The target is the thiamine biosynthesis protein ThiS from Planctomycetota: MLSLTINGKKREFAAGLIKATLSSLLDELGINHATIVAEVDGEIIKRQDFDETKLSSGQRIELVRFVGGG

The starting binder is a nanobody of 121 residues: QWQLVESGGGLVQAGGSLRLSCTASGFTVSTHNMGWYRQTAGNEREWVAWIPSNGILKYADSVKGRFTISRDNAKNTVYLQMNSLKPEDTAVYYCAAIDIDEDTLDYEYYWGQGTPVTVSS

The predicted pose of the binder on its target:
């Protein structure tokens, strides 16, 4: 079980995600990677690094949607 | 109200096949990310397969090549075709859907009641 804090809420995810990455989390939630800024434990993660950014329990993730066009 | 109802579980011999169904009401399966999960007694629920509204199907390594997730939009139903079943596939299988607010990114998972599958050796 992967336990994260996402946008201030504690969330638990099923075991079996062998490579739990920021990319896989966003894909599961249906979030278009190009529309958000992601921060993990206070560090902004560049979109090109989403596939390489591994998640572990206890991390804090902040996701903010761009507001440019609506 | 959003509801998911699983069916198709049962008892099957190893090497056999089952098709699970998940019929949705209150929303359209074609516009939401949906998946199948399973849980054995005394263990955590584990992810099995995922069918996004507009993307690539994904499978857990333990089921790749044996299980196929699909969707019938006319029946508002998602399926899990399970072939070459093994005793270790014995579990309660759950369907899930994700409801996300596009503006706030707040989200909730919705779960069905589960359908039990027993694979005898």
């Amino acid at each position: 079980m992967l336990s994260l804090t996402i946008n201030g809420k504690k969330r638990e995810f099923a075991a079996g995600l062998i490579k739990a990455t920021l990319s896989s989390l966003l894909d599961e939630l249906g979030i278009n990677h190009a529309t958000i800024v992601a921060e993990v434990d206070g560090e902004i993660i560049k979109r090109q690094d989403f596939d390489e950014t591994k998640l572990s329990s206890g991390q804090r993730i902040e996701l903010v949607r761009f507001v440019g066009g609506g | 109200q959003w509801q998911l109802v699983e069916s198709g579980g049962g008892l099957v011999q190893a090497g056999g096949s089952l098709r699970l169904s998940c019929t949705a009401s209150g929303f359209t399966v074609s516009t939401h990310n949906m998946g199948w999960y399973r849980q054995t007694a005394g263990n955590e629920r584990e992810w099995v397969a995922w069918i996004p509204s507009n993307g690539i199907l994904k499978y857990a390594d333990s089921v790749k090549g044996r299980f196929t997730i699909s969707r019938d939009n006319a029946k508002n139903t998602v399926y899990l075709q399970m072939n070459s079943l093994k005793p270790e596939d014995t579990a309660v299988y759950y369907c899930a859907a994700i409801d996300i607010d596009e503006d706030t990114l707040d989200y909730e998972y919705y779960w069905g009641q589960g359908t039990p599958v027993t694979v005898s050796s």

Residues are numbered sequentially along each chain, without an antibody scheme. The binder's CDR3 loop lies across a hydrophobic patch that includes target Phe13, Leu29, Ile31 and Leu63, bordered by the positively charged Lys9, Arg11 and Arg65. CDR1 and CDR2 meet the target's helix at Asp27 and Glu28, while the framework rests against target Met1 and the loop around Ala15.

All structures and outcomes here are computed, with none measured by experiment. Each candidate is made from, and compared with, the current lead, which is initially the starting binder.

## Candidate 1: I100L+D106N+Y107R

Binder Ile100 touches target Ile31, binder Asp106 forms salt bridges with target Lys9 and Arg11, and binder Tyr107 lies against target Arg11 and Leu29. Is I100L+D106N+Y107R bad news for binding?

Yes, predicted binding suffers greatly, and no reliable pose emerges. Removing a negative charge and adding a positive one beside target Arg11 is a plausible cause, though the edits cannot be separated.

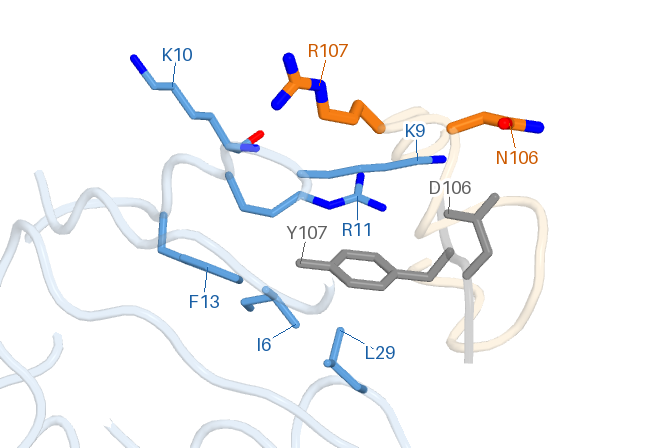
Y107R and D106N are overlaid on the earlier pose near target Lys9, Arg11 and Leu29, with old side chains gray, new ones orange and target residues blue. These views use one predicted model apiece and draw its polar contacts as dashes; the text counts only contacts that most of the models share.

## Candidate 2: N33I

In CDR1, binder Asn33 hydrogen-bonds to the backbone of target Asp27 and Glu28. Does N33I represent an improvement in binding?

No, a large regression is predicted, and the binder's placement becomes uncertain. Isoleucine's side chain cannot donate hydrogen bonds, so it probably leaves that stretch of target backbone without a partner.

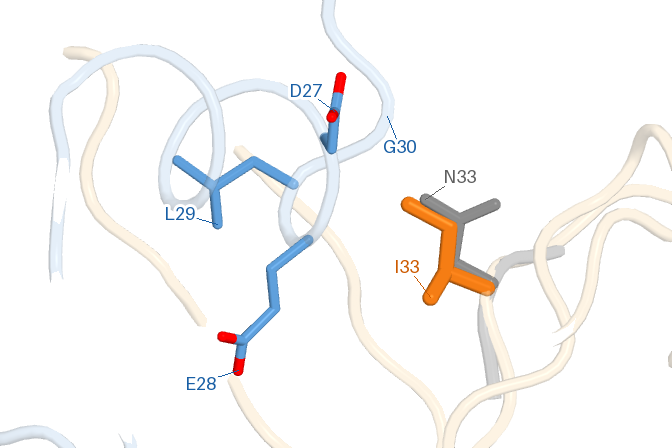
N33I is overlaid on the earlier pose beside target Asp27, Glu28, Leu29 and Gly30.

## Candidate 3: L105I

In CDR3, binder Leu105 nestles among target Ile31, Leu63 and Arg65. True or false: L105I strengthens binding?

False; modelled binding gets weaker, and the new contacts cannot be assigned. Isoleucine matches leucine in size but branches closer to the backbone, which may fit this surface less well.

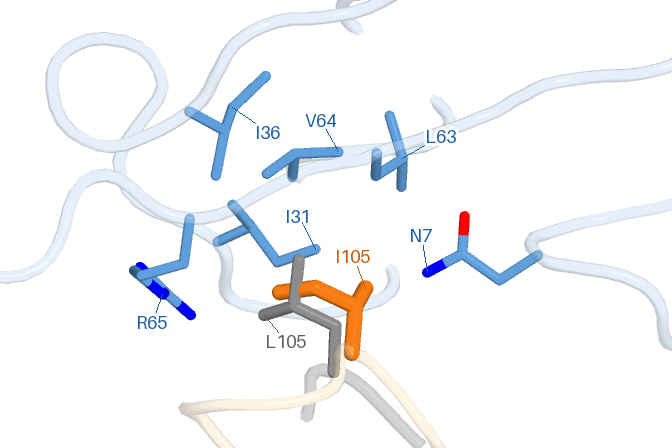
L105I is shown with target Ile31, Leu63 and Arg65.

## Candidate 4: L105S

Small, polar serine replaces the same binder leucine beside target Ile31 and Leu63. Is L105S expected to increase affinity?

No; a steep decrease is expected, with no dependable model of the complex. Serine is probably too short and too polar to cover these hydrophobic target side chains.

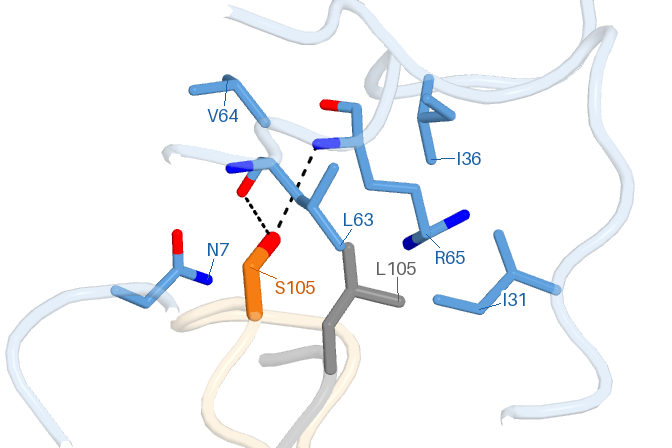
L105S appears near target Ile31, Ile36 and Leu63.

## Candidate 5: Y109V

Binder Tyr109, in CDR3, rests against target Phe13 and Glu28 and hydrogen-bonds to the latter. What is the expected outcome of Y109V?

Probably much diminished binding. The pose is unresolved, but valine has neither the broad ring nor the hydroxyl, so it likely gives up both the packing and the hydrogen bond.

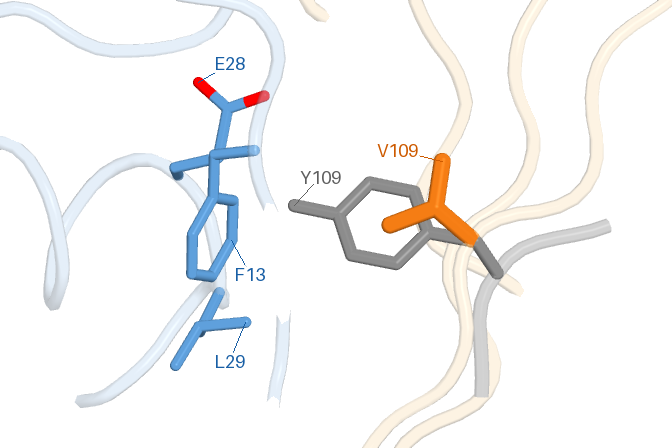
Y109V is shown with target Phe13, Glu28 and Leu29.

## Candidate 6: I98V+Y107Q+Y109K

Binder Ile98, also in CDR3, touches target Glu28 and Leu29, while binder Tyr107 and Tyr109 together cover target Arg11, Phe13, Glu28 and Leu29. Does I98V+Y107Q+Y109K improve binding?

No, it makes predicted binding far worse, leaving no trustworthy pose. Trading both rings for flexible polar chains while shortening the isoleucine probably uncovers the hydrophobic patch, although each edit's share is unknown.

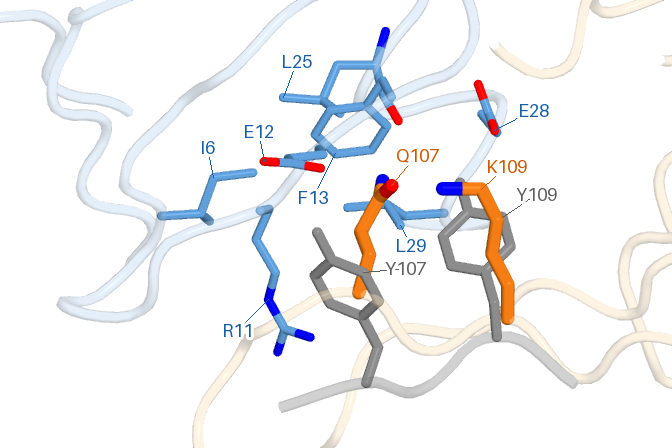
Y107Q and Y109K are overlaid on the earlier pose near target Arg11, Phe13, Glu28 and Leu29.

## Candidate 7: L105V

Valine shortens binder Leu105, the neighbor of target Ile31, Leu63 and Arg65. Frankly, is L105V bad news for binding?

Yes, computed binding suffers badly, and the binder cannot be placed with confidence. Taken with the isoleucine and serine results, this suggests that the position needs reach as well as hydrophobicity.

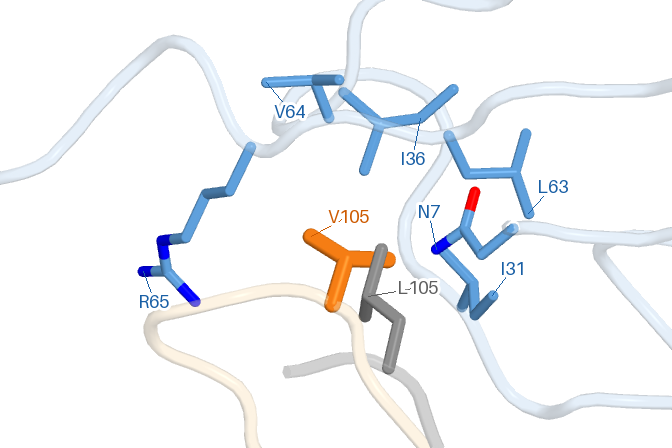
L105V is drawn beside target Ile31, Leu63 and Arg65.

## Candidate 8: Y107W

Binder Tyr107 lies against target Arg11 and Leu29, and its backbone hydrogen-bonds to that arginine. Does the Y107W variant represent an improvement?

No; predicted binding is neither better nor worse, so the edit is not kept. Tryptophan retains those contacts and also reaches target Ile6 and Phe13. The contacts alone do not explain why this brings no gain.

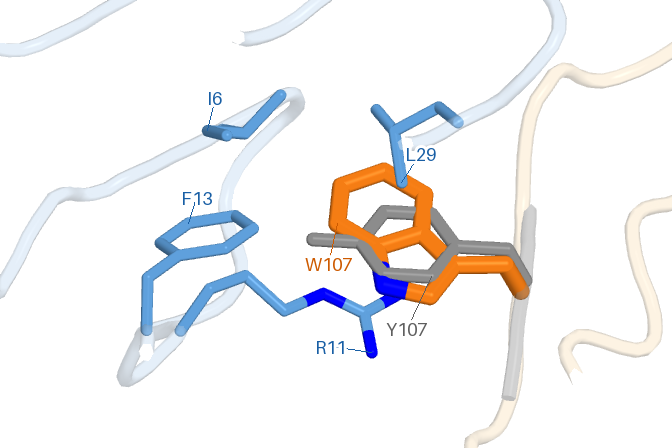
Y107W is shown among target Ile6, Arg11, Phe13 and Leu29.

## Candidate 9: Y107M

Methionine replaces the binder ring that covers target Arg11 and Leu29. True or false: Y107M strengthens binding?

False; binding is predicted to weaken, and the pose is in doubt. Methionine is hydrophobic but flexible, and a flat, rigid ring may suit this surface better.

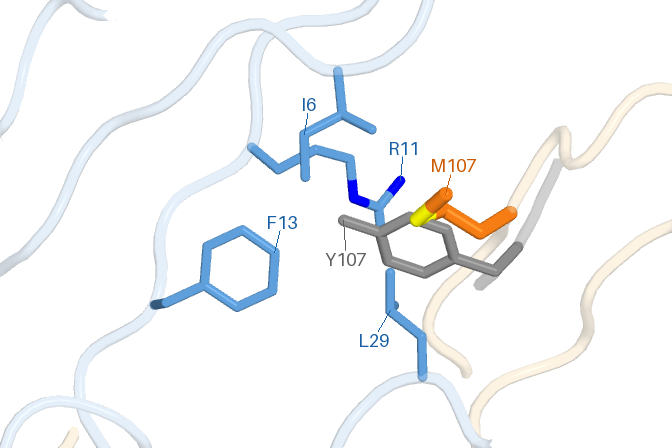
Y107M appears with target Ile6, Arg11, Phe13 and Leu29.

## Candidate 10: I100D+D103E+Y107F

Binder Ile100 contacts target Ile31, binder Asp103 only grazes target Arg65, and binder Tyr107 sits on target Arg11 and Leu29. Is I100D+D103E+Y107F expected to increase affinity?

No; a decrease is expected, without a reliable structure to inspect. Placing a charged aspartate beside target Ile31 could be costly, but this candidate alone cannot assign blame.

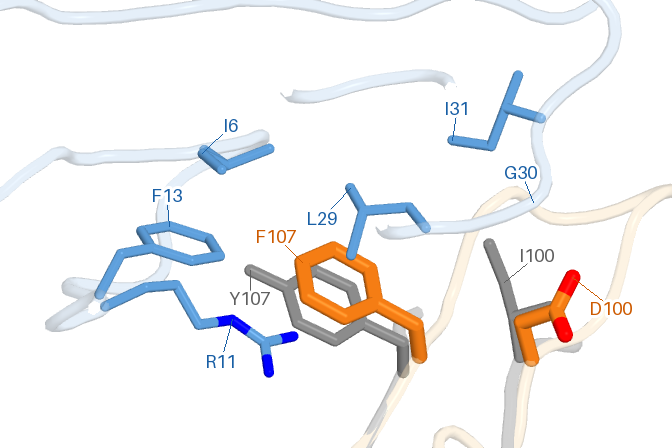
Y107F and I100D are shown near target Arg11, Phe13, Leu29 and Ile31.

## Candidate 11: I100W

Tryptophan takes the place of binder Ile100 against target Ile31. What is the expected outcome of I100W?

Probably sharply diminished binding. No convincing pose is found, so the reason is a guess: this part of CDR3 may lack room for so large a side chain.

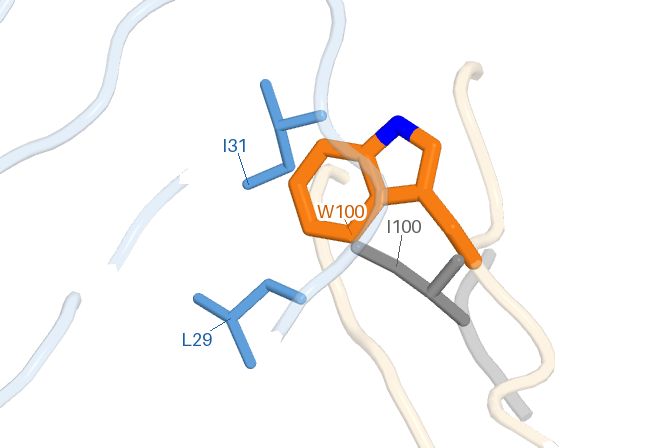
I100W is drawn beside target Leu29 and Ile31.

## Candidate 12: D103E

Binder Asp103 brushes target Arg65, and glutamate carries the same charge on a longer chain. Does D103E improve binding?

No, it is predicted to be roughly neutral, and the current lead stays. Glutamate also makes only glancing contact, while binder Leu105 loses its packing against target Arg65. Either acid seems tolerable at this edge of the interface.

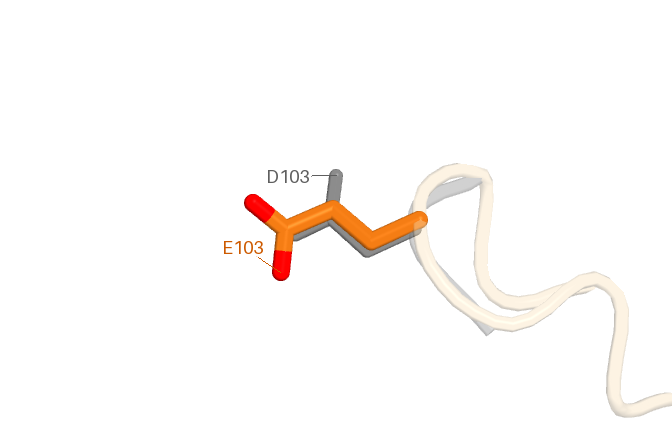
D103E is shown with no target residue close enough to be drawn.

## Candidate 13: L105Y

Tyrosine replaces binder Leu105 among target Ile31, Leu63 and Arg65. Is L105Y bad news for binding?

No, the prediction is neutral news, and leucine stays. Tyrosine keeps those neighbors and adds target Ile36 and Val64. Binder Asp103 gains a salt bridge with target Arg65, and the backbone of binder Thr104 hydrogen-bonds to target Asn7. Tyrosine apparently supplies the necessary reach, but more contacts need not mean a better design.

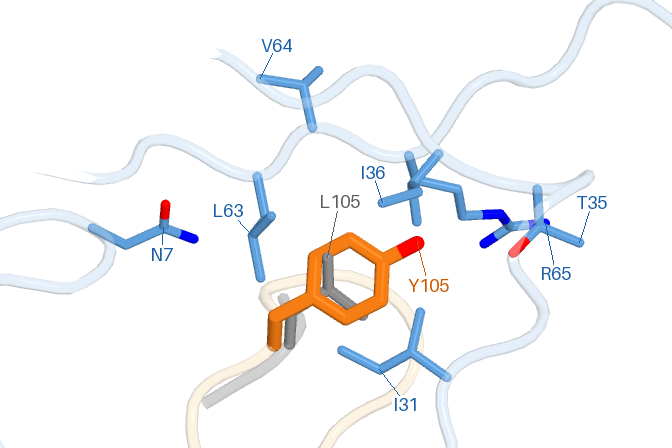
L105Y is shown with target Ile31, Ile36, Leu63, Val64 and Arg65.

## Candidate 14: Y107F

This edit removes only the hydroxyl from binder Tyr107, beside target Arg11 and Leu29. Does Y107F represent an improvement in binding?

Yes, an improvement is predicted, and this becomes the current lead. Phenylalanine keeps the packing and the backbone hydrogen bond, and adds target Ile6 and Phe13. Without the hydroxyl, the ring probably settles better among these hydrophobic residues; tryptophan reaches them too, but its bulk may cancel the benefit. Since D103E alone is neutral, I100D now looks like the liability in candidate 10.

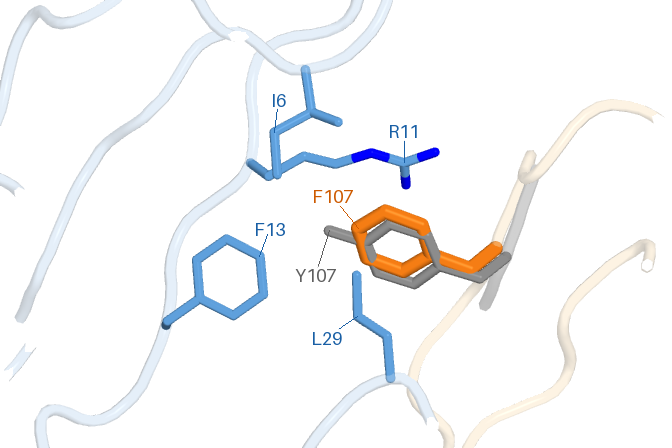
Y107F is drawn among target Ile6, Arg11, Phe13 and Leu29.

## Candidate 15: W50A+P52S+I100T

In the binder's CDR2, Trp50 leans on target Glu28, and Pro52 has no lasting target contact. Binder Ile100 touches target Ile31. True or false: W50A+P52S+I100T strengthens binding?

True, modelled binding improves greatly, and all three edits join Y107F in the current lead. Binder Thr100 hydrogen-bonds to the backbone of target Leu29, while neither Ala50 nor Ser52 consistently touches the target. Binder Arg45 regains the backbone hydrogen bond to target Ala15 seen in the starting design, and binder Glu108 loses a salt bridge with target Arg11.

The threonine's bond is an attractive explanation, but a smaller CDR2 surface might also let the binder seat better. No candidate separates these effects.

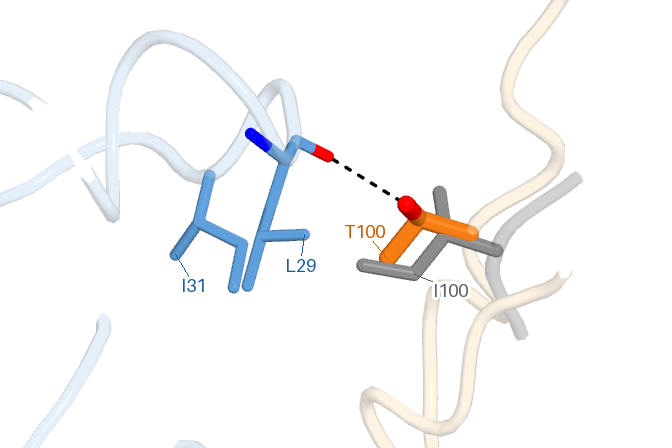
I100T is shown beside target Leu29 and Ile31.

## Candidate 16: N54D+T100L+F107Y

Binder Asn54, in CDR2, has no persistent target contact. Binder Thr100 bonds to the backbone of target Leu29, and binder Phe107 contacts target Ile6, Arg11, Phe13 and Leu29. Is N54D+T100L+F107Y expected to increase affinity?

No; a large decrease is expected. Leucine trades the threonine's bond for contact with target Ile31. Tyrosine adds a hydrogen bond to target Arg11 but leaves Ile6 and Phe13. Binder Asn33 shifts its bonds from the backbone of target Asp27 and Glu28 to that of Leu29 and Gly30, and binder Tyr37 loses target Ala14. Undoing Y107F probably contributes, and the shifted contacts suggest a wider disturbance.

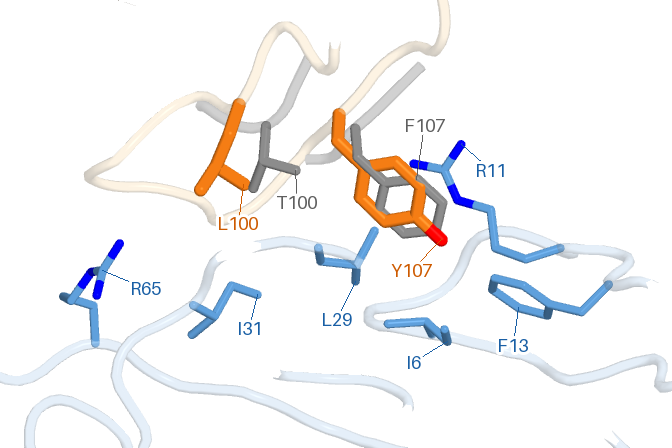
F107Y and T100L appear with target Ile6, Arg11, Phe13, Leu29 and Ile31.

## Candidate 17: N33V+I98K+F107A

Binder Asn33 holds the backbone of target Asp27 and Glu28, binder Ile98 touches target Leu29, and binder Phe107 covers the adjoining hydrophobic patch. What is the expected outcome of N33V+I98K+F107A?

Probably greatly diminished binding, with no settled pose. Lost hydrogen bonds, a charge beside target Leu29 and a missing ring could each contribute.

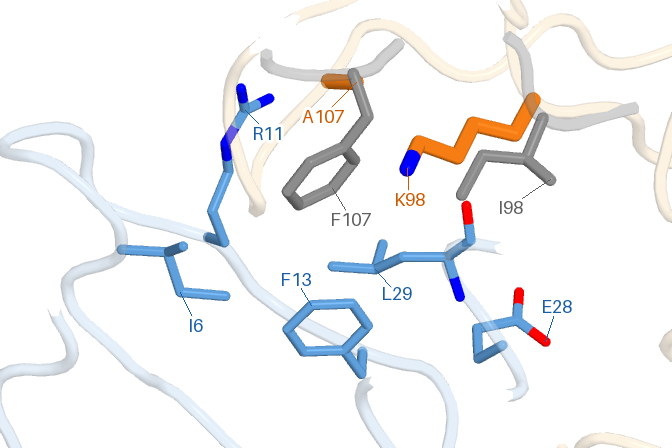
F107A and I98K are overlaid on the earlier pose near target Phe13, Glu28 and Leu29.

## Candidate 18: N33Q

Binder Asn33 bonds to the backbone of target Asp27 and Glu28, and glutamine offers the same amide one carbon farther out. Does N33Q improve binding?

No, it makes predicted binding much worse. Glutamine only skims those residues, and binder Tyr109 loses its packing against target Glu28. Together with N33I, this suggests that the site needs a hydrogen-bond donor at a precise distance.

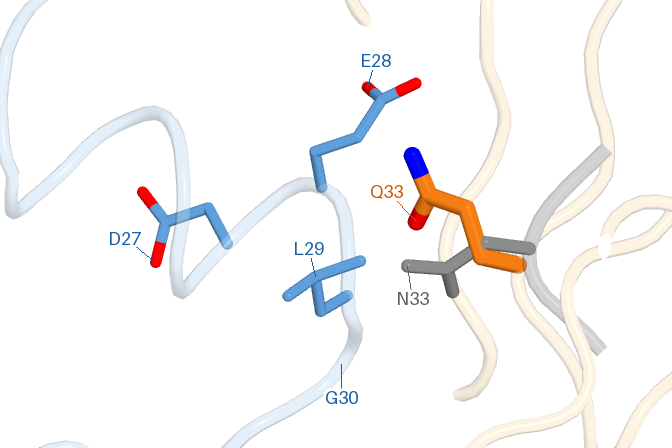
N33Q is shown with target Asp27, Glu28, Leu29 and Gly30.

## The final design and what the target wants

The best design is candidate 15, carrying W50A+P52S+I100T+Y107F: QWQLVESGGGLVQAGGSLRLSCTASGFTVSTHNMGWYRQTAGNEREWVAAISSNGILKYADSVKGRFTISRDNAKNTVYLQMNSLKPEDTAVYYCAAIDTDEDTLDFEYYWGQGTPVTVSS

It is predicted to bind far better than the starting binder, with moderate confidence in the modelled interface.

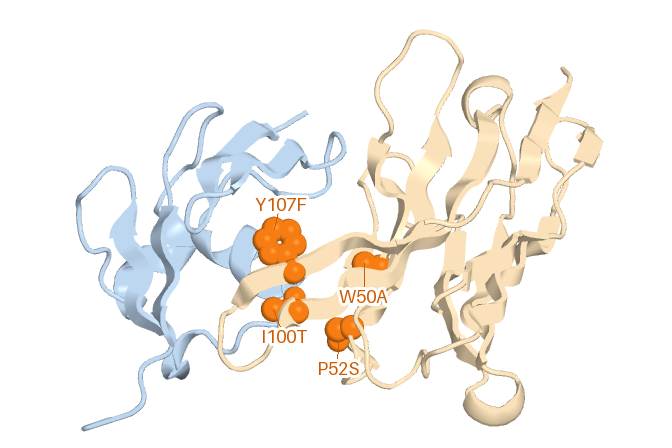
The final complex shows the target in pale blue and the binder in pale orange, with the side chains of W50A+P52S+I100T+Y107F as orange spheres.

The predictions favor a CDR3 that covers the target's hydrophobic patch with well-fitted side chains. On the binder, that means an aromatic ring at 107, preferably phenylalanine, tyrosine at 109 against target Phe13 and Glu28, and leucine or tyrosine at 105 to reach target Ile31 and Leu63.

At the target's helix, they favor short polar side chains that bond to the backbone: binder Asn33 and probably Thr100, whose benefit is seen only alongside Ala50 and Ser52. The final design also keeps binder Ile98 on target Leu29, binder Asp106 paired with target Lys9 and Arg11, binder Lys58 paired with target Asp27, and framework bonds to target Ala15, though none is tested alone.

The predictions argue against isoleucine or glutamine at binder position 33, tryptophan and probably aspartate at 100, short or beta-branched side chains at 105, and losing the ring at 107 or 109.